# Nanobody design review: a DUF2795 domain-containing protein

An arginine near the end of the target's last helix stands out at this site, where the starting nanobody meets it with a salt bridge, hydrogen bonds and nonpolar packing. The target is a DUF2795 domain-containing protein from Methanobacteriaceae. Binding was never measured, so every structure and outcome here is a computed prediction.

Target sequence: MAVTAADVERAIRGIDFPADRNDLIQQAQNNKADSNVIDILKNLPGNQFNSPIDVSKAFGKERRMHRG

Starting nanobody: QVQLVESGGGLVQAGGSLRLSCTASGYISDDVEFAWYRQAPGKERELVAAIDSNGTPRYADSVKGRFTISRDNTKNTVSLQMDSLKPEDTAVYYCNALLYYKDSFLPEEFWGQGTQVTVSS

Backbone model:
Amino acid sequence: MAVTAADVERAIRGIDFPADRNDLIQQAQNNKADSNVIDILKNLPGNQFNSPIDVSKAFGKERRMHRG
Amino acid sequence: QVQLVESGGGLVQAGGSLRLSCTASGYISDDVEFAWYRQAPGKERELVAAIDSNGTPRYADSVKGRFTISRDNTKNTVSLQMDSLKPEDTAVYYCNALLYYKDSFLPEEFWGQGTQVTVSS
């Protein structure tokens, strides 16, 4: 089943910035996110996020590398 | 709600040129990345070109040197100049926008309805 935007938002809800990719993954694990969501976070470009918009832009880059 | 409307498609002989335009209407955030995608029959939709809010373009290898993406922020318009067209460029071309917001983890994405480009040999 494809991972939705809502699944990703729920997975990282409550994250504190600044954060790196491992912090996002840990937050998703703490929120009991599905393994498919964890995999998407592992593949995000960049490794330093200072605010929500930095995460949003990483997702934008990922979408242009992958349609889905 | 944002709407994207493409224009400029049509039929052209190989070696010819076309210019596609896409105008965004509705509320547009200050941070928008525009792109053109294309889809030929039986193939997956593919990125052709993108241009970020700073005006920095990027291109698929198959169109580098032949296509030029540009944007006019005052008119919320993105254009694709297509030169040296080949039959392999035949596809429906779609305008795409990614809108980024300061307080959101995810971009908002919009698609146009598409415009047909047909390049005859």
């Amino acid at each position: 089943m494809a991972v939705t935007a809502a699944d990703v938002e729920r997975a990282i809800r409550g994250i504190d910035f600044p954060a790196d990719r491992n912090d996002l993954i840990q937050q998703a694990q703490n929120n009991k996110a599905d393994s498919n969501v964890i995999d998407i976070l592992k593949n995000l470009p960049g490794n330093q996020f200072n605010s929500p918009i930095d995460v949003s832009k990483a997702f934008g880059k990922e979408r242009r590398m992958h349609r889905g | 709600q944002v709407q994207l409307v493409e224009s400029g498609g049509g039929l052209v002989q190989a070696g010819g040129s076309l210019r596609l335009s896409c105008t965004a209407s509705g509320y547009i955030s200050d941070d928008v990345e525009f792109a053109w995608y294309r889809q030929a029959p039986g193939k997956e939709r593919e990125l052709v070109a993108a241009i970020d809010s700073n005006g920095t373009p990027r291109y698929a290898d198959s169109v580098k040197g032949r296509f030029t993406i540009s944007r006019d922020n005052t008119k919320n318009t993105v254009s694709l100049q297509m030169d040296s067209l080949k039959p392999e460029d035949t596809a429906v071309y779609y305008c795409n926008a990614l809108l980024y917001y300061k307080d959101s983890f995810l971009p908002e994405e919009f698609w146009g309805q598409g415009t047909q480009v047909t390049v005859s040999s």

Numbering runs sequentially along each chain, without an antibody scheme. The arginine is target Arg64, initially surrounded by binder Glu33, Tyr37, Asn96 and Leu98. Each variant is made from the reference, meaning the best design so far, and compared with it.

## Variant 1

L98K, Y100H and F105W all alter CDR3. Binder Leu98 lies against target Gly60 and Arg64, Tyr100 covers the target helix from Ile53 to Gly60, and Phe105 occupies a largely nonpolar patch including target Ile12, Pro52 and Val55.

Predicted binding is much weaker, and no reliable pose emerges. Added charge, lost packing or the bulkier indole could each be responsible.

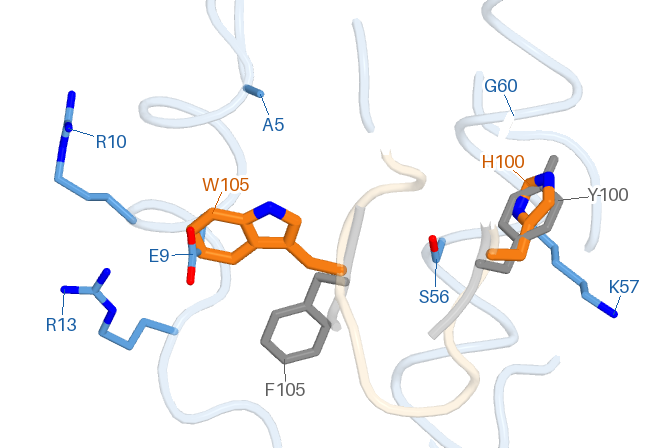
F105W and Y100H are overlaid on the reference pose (old side chains gray, new ones orange), with target residues including Glu9, Ser56 and Lys57 in blue. Each close-up shows one of several predicted models, with close polar atoms joined by dashes; the discussion ignores those that don't recur across predictions.

## Variant 2

Y100D replaces the binder ring resting on target Ile53, Ser56, Lys57 and Gly60. E109R reverses a CDR3 charge paired with target Arg63 and Arg67.

The result is far weaker predicted binding, with the nanobody's placement uncertain. An arginine facing arginines probably meets repulsion, and aspartate cannot cover the helix as a ring does, though the two effects are not separated.

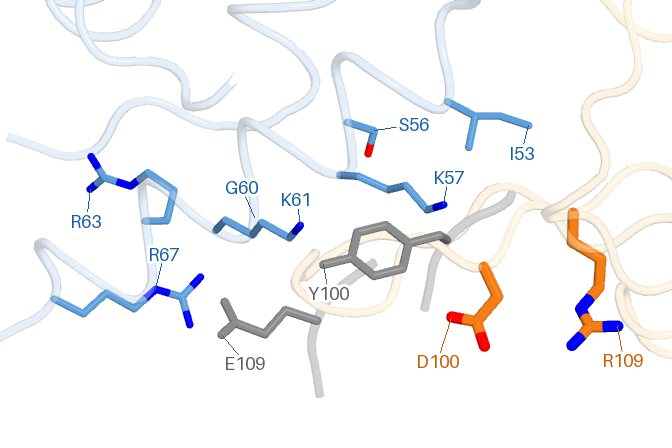
Y100D and E109R appear with target Ile53, Lys57, Arg63 and Arg67.

## Variant 3

D31K changes the CDR1 partner of target Lys57. In CDR3, L106E replaces a leucine touching target Ala5 and Phe59, and P107Y a proline against target Ser56 and Arg63.

Predicted binding weakens sharply, leaving no dependable complex to inspect. Plausible causes include like charges meeting at Lys57, an acid on a nonpolar surface and a loop freed from proline's restraint.

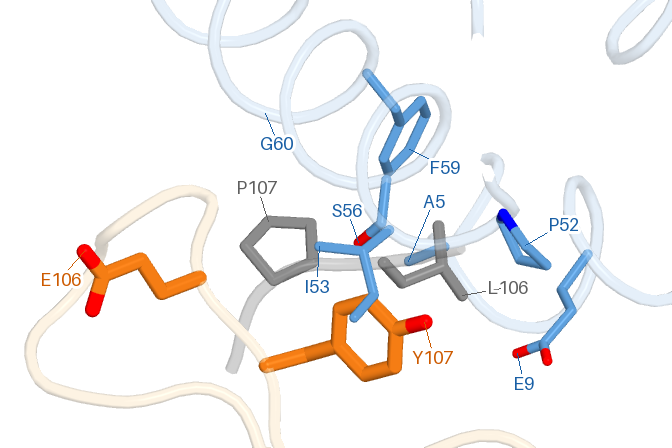
P107Y and L106E are shown with target Ala5, Ser56 and Phe59.

## Variant 4

E33D shortens the CDR1 acid that forms a salt bridge with target Arg64. Y100F removes the hydroxyl from the ring over target Ile53 and Lys57. L106I reshapes a residue that touches target Ala5 and Phe59 and has a backbone hydrogen bond with Ser56.

Predicted binding is stronger, and all three edits enter the reference. Binder Asp33 keeps only a backbone hydrogen bond with Arg64, Phe100 still covers target Ile53, Ser56 and Lys57, and Ile106 settles on target Ala5 and Ala6. Elsewhere, binder Asp52 gains contact with target Lys61, and Phe105 trades target Ile15 and Phe17 for Ala5 and Val8. The gain may come from this overall reseating; no single edit can be credited.

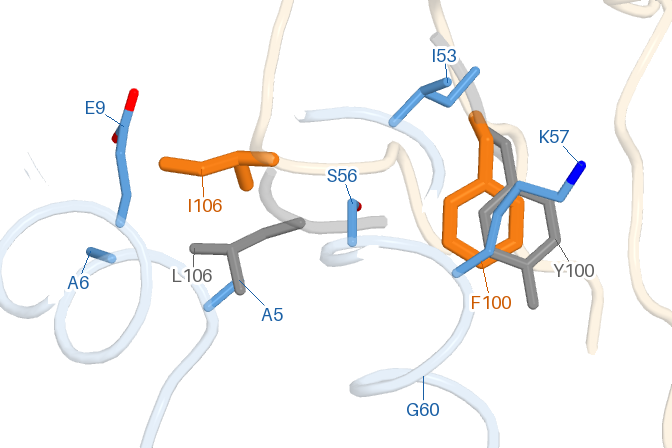
Y100F and L106I are drawn with target Ala5, Ala6, Ile53 and Lys57.

## Variant 5

S53E, A97W and P107L change binder residues in only light contact: Ser53 in CDR2 with target Lys57, Ala97 with target Arg64, and Pro107 with target Ala5 and Ser56.

This combination is predicted to bind much more weakly. Binder Glu53 gains a salt bridge to Lys57, but Trp97 and Leu107 only graze the target, and Phe105 loses its packing against target Ala5, Val8 and Ser56 while regaining Phe17. Removing proline or adding tryptophan may have distorted CDR3.

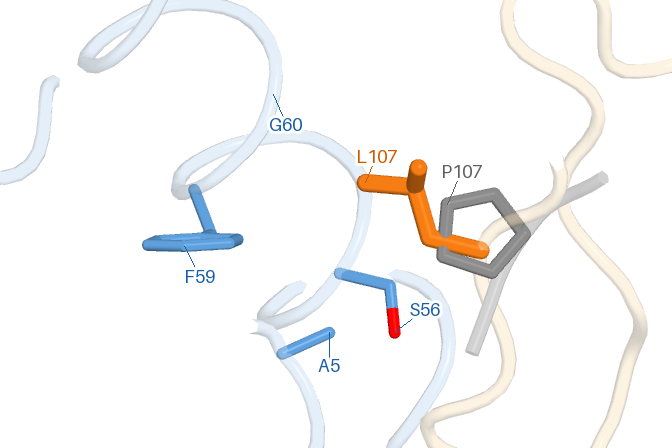
P107L is shown with target Ala5, Ser56, Phe59 and Gly60.

## Variant 6

D52N neutralizes the CDR2 acid paired with target Lys61. F100I replaces the ring on target Ile53, Ser56 and Lys57, and F105N the ring among target Val8, Ile12, Pro52 and Val55.

Much weaker predicted binding follows, without a trustworthy pose. A small, polar asparagine seems ill suited to the nonpolar patch, although either other edit could contribute.

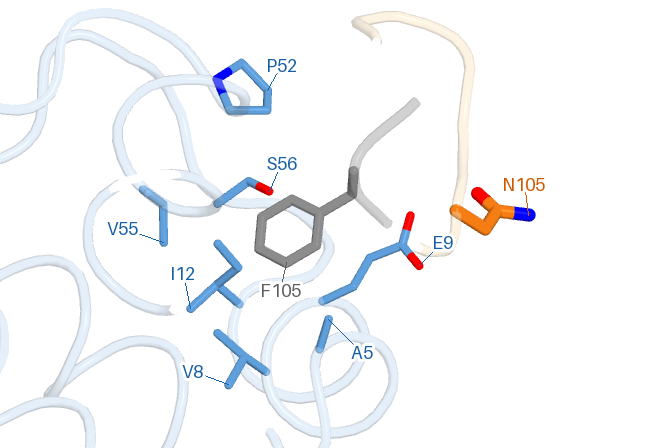
F105N is laid onto the reference pose beside target Val8, Ile12, Pro52 and Val55.

## Variant 7

D31F, A50Q and I106Y each enlarge a side chain. Binder Asp31 pairs with target Lys57, Ala50 in CDR2 brushes target Arg64, and Ile106 rests on target Ala5 and Ala6.

Binding is predicted to be far weaker, and the nanobody cannot be placed with confidence. Crowding and the removal of a salt bridge are reasonable suspects.

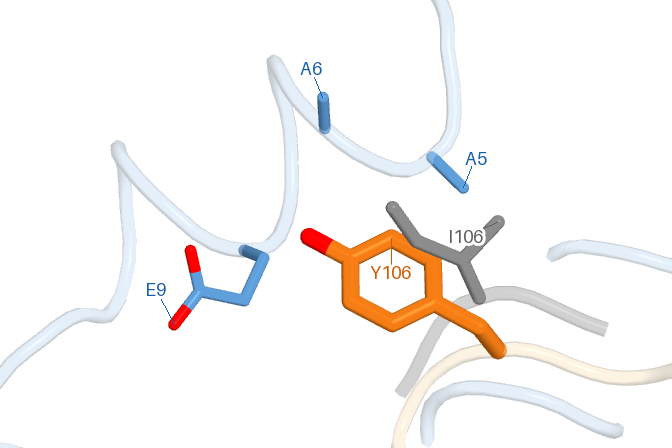
I106Y appears with target Ala5, Ala6 and Glu9.

## Variant 8

Y101M replaces a CDR3 tyrosine that grazes target Ile53. F105Y adds a hydroxyl to the ring lying among target Ala5, Val8, Ile12 and Val55.

Predicted binding is weaker. Binder Tyr105 stays in the patch and reaches target Phe17, but leaves Ala5 and Ser56. The pose shifts, pairing binder Glu109 with target Arg63 while separating Asp52 from target Lys61. Accommodating a hydroxyl in nonpolar surroundings may drive the movement, though Y101M is not excluded.

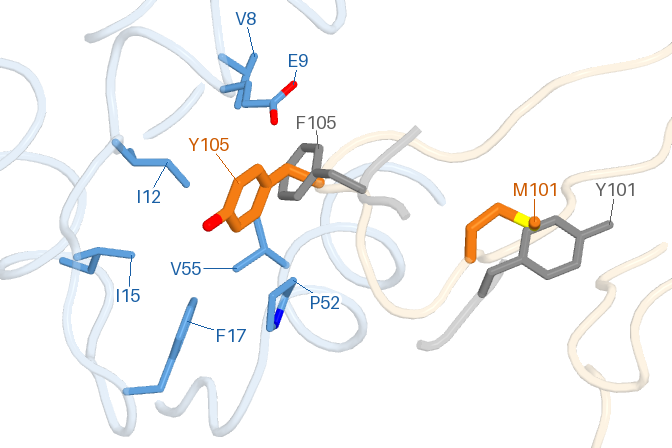
F105Y and Y101M are shown with target Val8, Ile12, Phe17 and Val55.

## Variant 9

R58N changes a CDR2 arginine lying against target Met65. It comes with F105Y in the patch around target Ile12, and I106P at the contact with target Ala5 and Ala6.

Here predicted binding is much weaker, and the pose is unresolved. Proline may force an awkward backbone shape right beside the new tyrosine, but there are no contacts to confirm this.

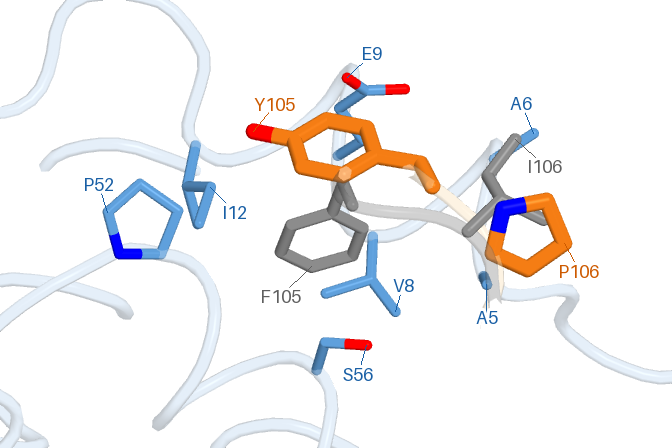
F105Y and I106P are overlaid on the reference pose with target Ala5, Ala6, Ile12 and Ser56.

## Variant 10

S29T alters a CDR1 residue with no consistent target contact. R58E reverses the charge of the binder arginine touching target Met65.

The pair gives stronger predicted binding, and both edits are carried forward. Binder Glu58 keeps the Met65 contact and adds a salt bridge to target Arg64. That arginine also gains a salt bridge with binder Asp33 and packing from Ala50, while giving up hydrogen bonds with Asp33 and Tyr37 and contact with Ala35. Since Thr29 still makes no steady contact, the likelier cause is exchanging a positive charge for a negative one beside a basic helix.

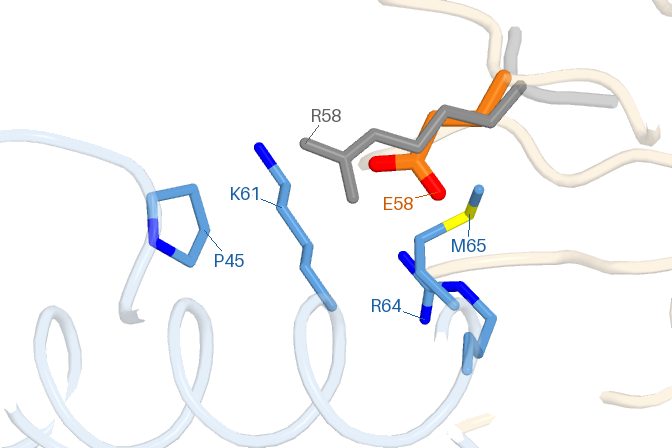
R58E is drawn with target Lys61, Arg64 and Met65.

## Variant 11

D31N neutralizes the binder aspartate that touches target Ile53 and pairs with Lys57. L98E puts an acid where leucine skims target Gly60 and Arg64.

Predicted binding comes out weaker. Binder Asn31 holds Lys57 by a hydrogen bond in place of the salt bridge, while Glu98 forms salt bridges with target Arg63 and Arg64. These new pairs apparently fail to repay the lost one and the cost of drawing glutamate out of water.

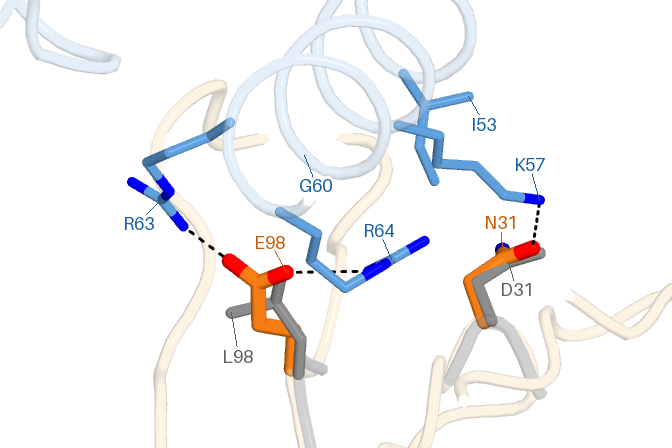
D31N and L98E appear with target Lys57, Arg63 and Arg64.

## Variant 12

L98E again replaces the leucine near target Gly60 and Arg64, now alongside V32T at a CDR1 position lacking steady target contact.

Predicted binding is essentially unchanged, so the reference stays. Binder Glu98 again bridges to target Arg63 and Arg64, and Thr32 gains no partner. Extra salt bridges therefore need not help, and the comparison suggests that D31N contributed to the previous loss.

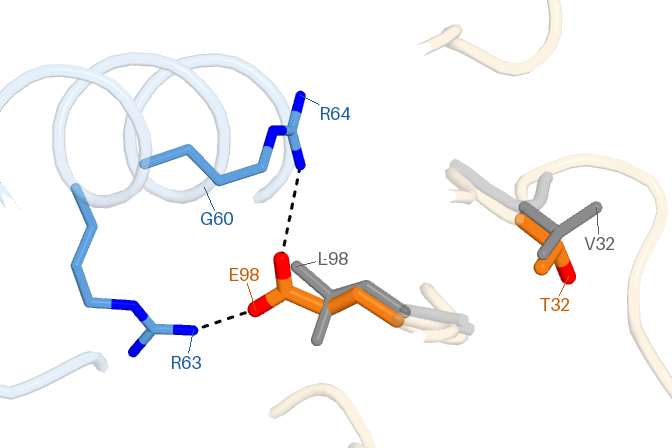
L98E and V32T are shown with target Gly60, Arg63 and Arg64.

## Variant 13

D33G removes a binder side chain paired with target Arg64, and D52K reverses the one paired with target Lys61. F105Y modifies the ring beside target Val8 and Ile12.

The prediction is for far weaker binding, with no settled pose. Losing both acids and presenting lysine to a basic surface probably compounds any strain from the tyrosine.

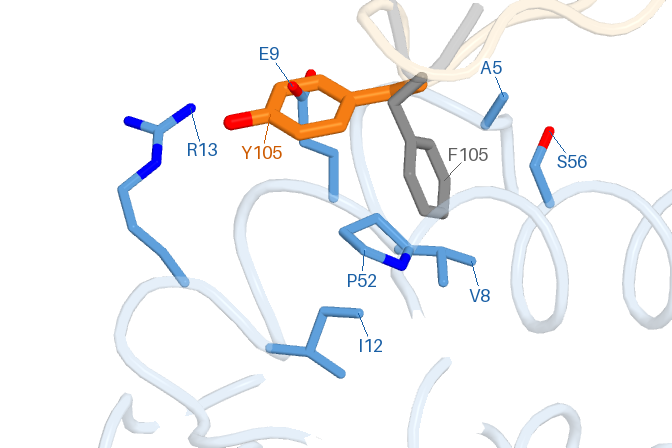
F105Y is laid onto the reference pose with target Val8, Ile12, Pro52 and Ser56.

## Variant 14

N54D changes a CDR2 residue without a regular target partner. K102E reverses a CDR3 charge in glancing contact with target Ile53.

Predicted binding holds about level, and neither edit is kept. Binder Glu102 now rests against Ile53, while Asp54 remains unengaged. Negative charge seems to offer little when it finds no basic partner.

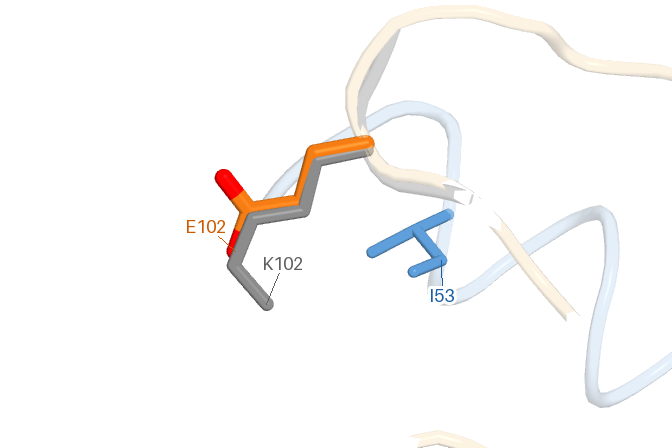
K102E is drawn beside target Ile53.

## Variant 15

D31N, at the salt bridge to target Lys57, joins N54D, which lies off the steady interface, and K102E, at the edge of target Ile53.

There is no appreciable change in predicted binding, and the reference stands. Binder Asn31 touches Ile53 and Lys57 and hydrogen-bonds to the latter, Glu102 contacts Ile53, and Asp54 stays free. The charge at position 31 is thus dispensable here, perhaps because the added acids preserve overall attraction or because asparagine retains its packing against Lys57.

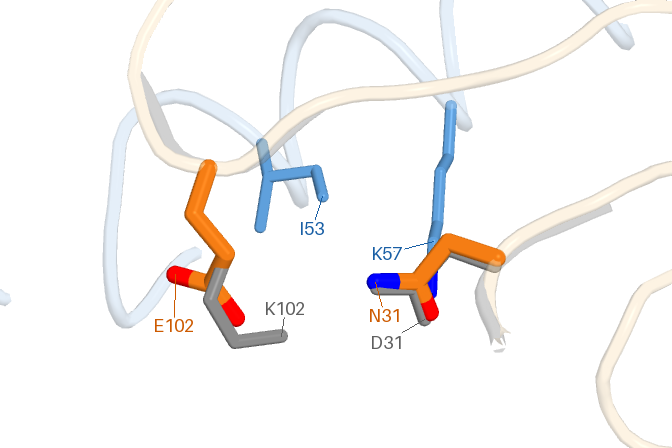
D31N and K102E appear with target Ile53 and Lys57.

## Variant 16

D33Y puts a ring in place of a binder acid paired with target Arg64. F105Y changes the ring seated against target Ala5, Val8 and Ile12.

Predicted binding becomes much weaker. In a shifted pose, binder Tyr33 lies on target Lys57, and Tyr105 leaves Ala5 and Val8 and reaches target Phe17. Binder Leu47 loses Arg64, and Asp52 loses target Lys61. The resemblance to variant 8 implicates the hydroxyl at position 105, with the missing acid probably adding to the cost.

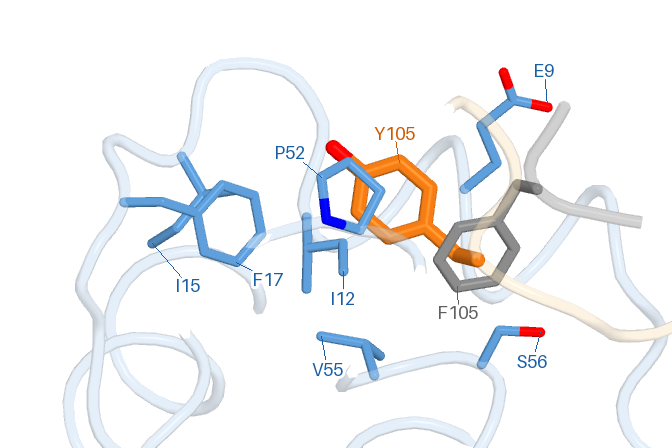
F105Y is shown with target Ile12, Phe17, Pro52 and Val55.

## Variant 17

D52T removes the binder acid paired with target Lys61. F100R replaces the ring over target Ile53, Ser56 and Lys57, and P107K the proline lightly touching target Ala5 and Ser56.

The outcome is far weaker predicted binding and no credible pose. All three edits make the nanobody more positive against a basic helix, so repulsion is plausible, as is lost packing.

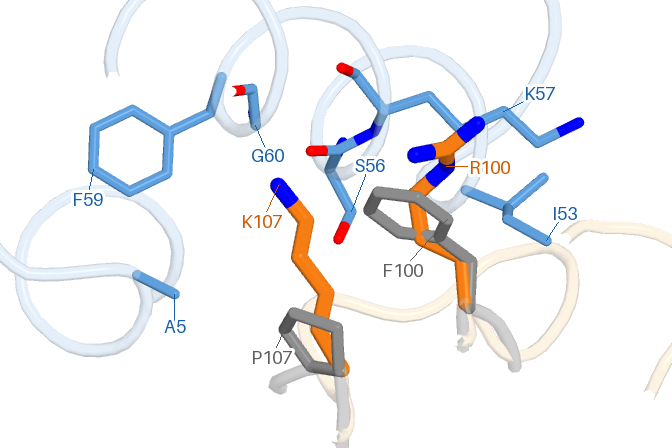
F100R and P107K are overlaid on the reference pose with target Ala5, Ile53, Ser56 and Lys57.

## The resulting design

Variant 10 is the best overall, with much stronger predicted binding than the start and a confidently modelled interface. It carries E33D, Y100F and L106I from variant 4, plus S29T and R58E.

Final nanobody: QVQLVESGGGLVQAGGSLRLSCTASGYITDDVDFAWYRQAPGKERELVAAIDSNGTPEYADSVKGRFTISRDNTKNTVSLQMDSLKPEDTAVYYCNALLFYKDSFIPEEFWGQGTQVTVSS

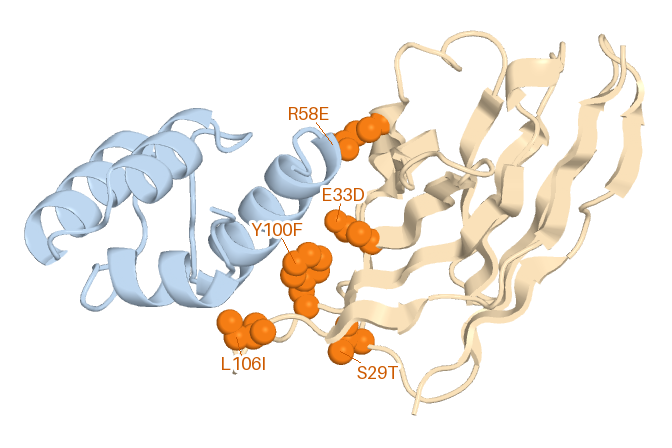
The final complex shows the target in pale blue and the binder in pale orange, with side chains changed from the start as orange spheres.

## What this target wants

The predictions favor a nonpolar CDR3 contact: binder Phe105 in the patch around target Val8, Ile12, Pro52 and Val55, Ile106 on target Ala5 and Ala6, and Phe100 across target Ile53, Ser56 and Lys57. Every variant replacing Phe105, even with tyrosine, has weaker predicted binding, although each carries other edits too.

They also favor acids facing the target's basic residues. Binder Asp33 and Glu58 pair with Arg64, while Leu47 and Ala50 pack against it. Binder Asp52 pairs with Lys61, Glu109 with Arg67, and Asp31 with Lys57, though asparagine can serve at position 31 in one setting. Further acids at binder positions 54, 98 and 102 bring no evident gain.

The predictions argue against new positive charges along this face, bulky replacements at binder positions 33, 50 and 106, and the removal of Pro107. Those cautions all rest on combined edits, so the cost of each alone remains uncertain.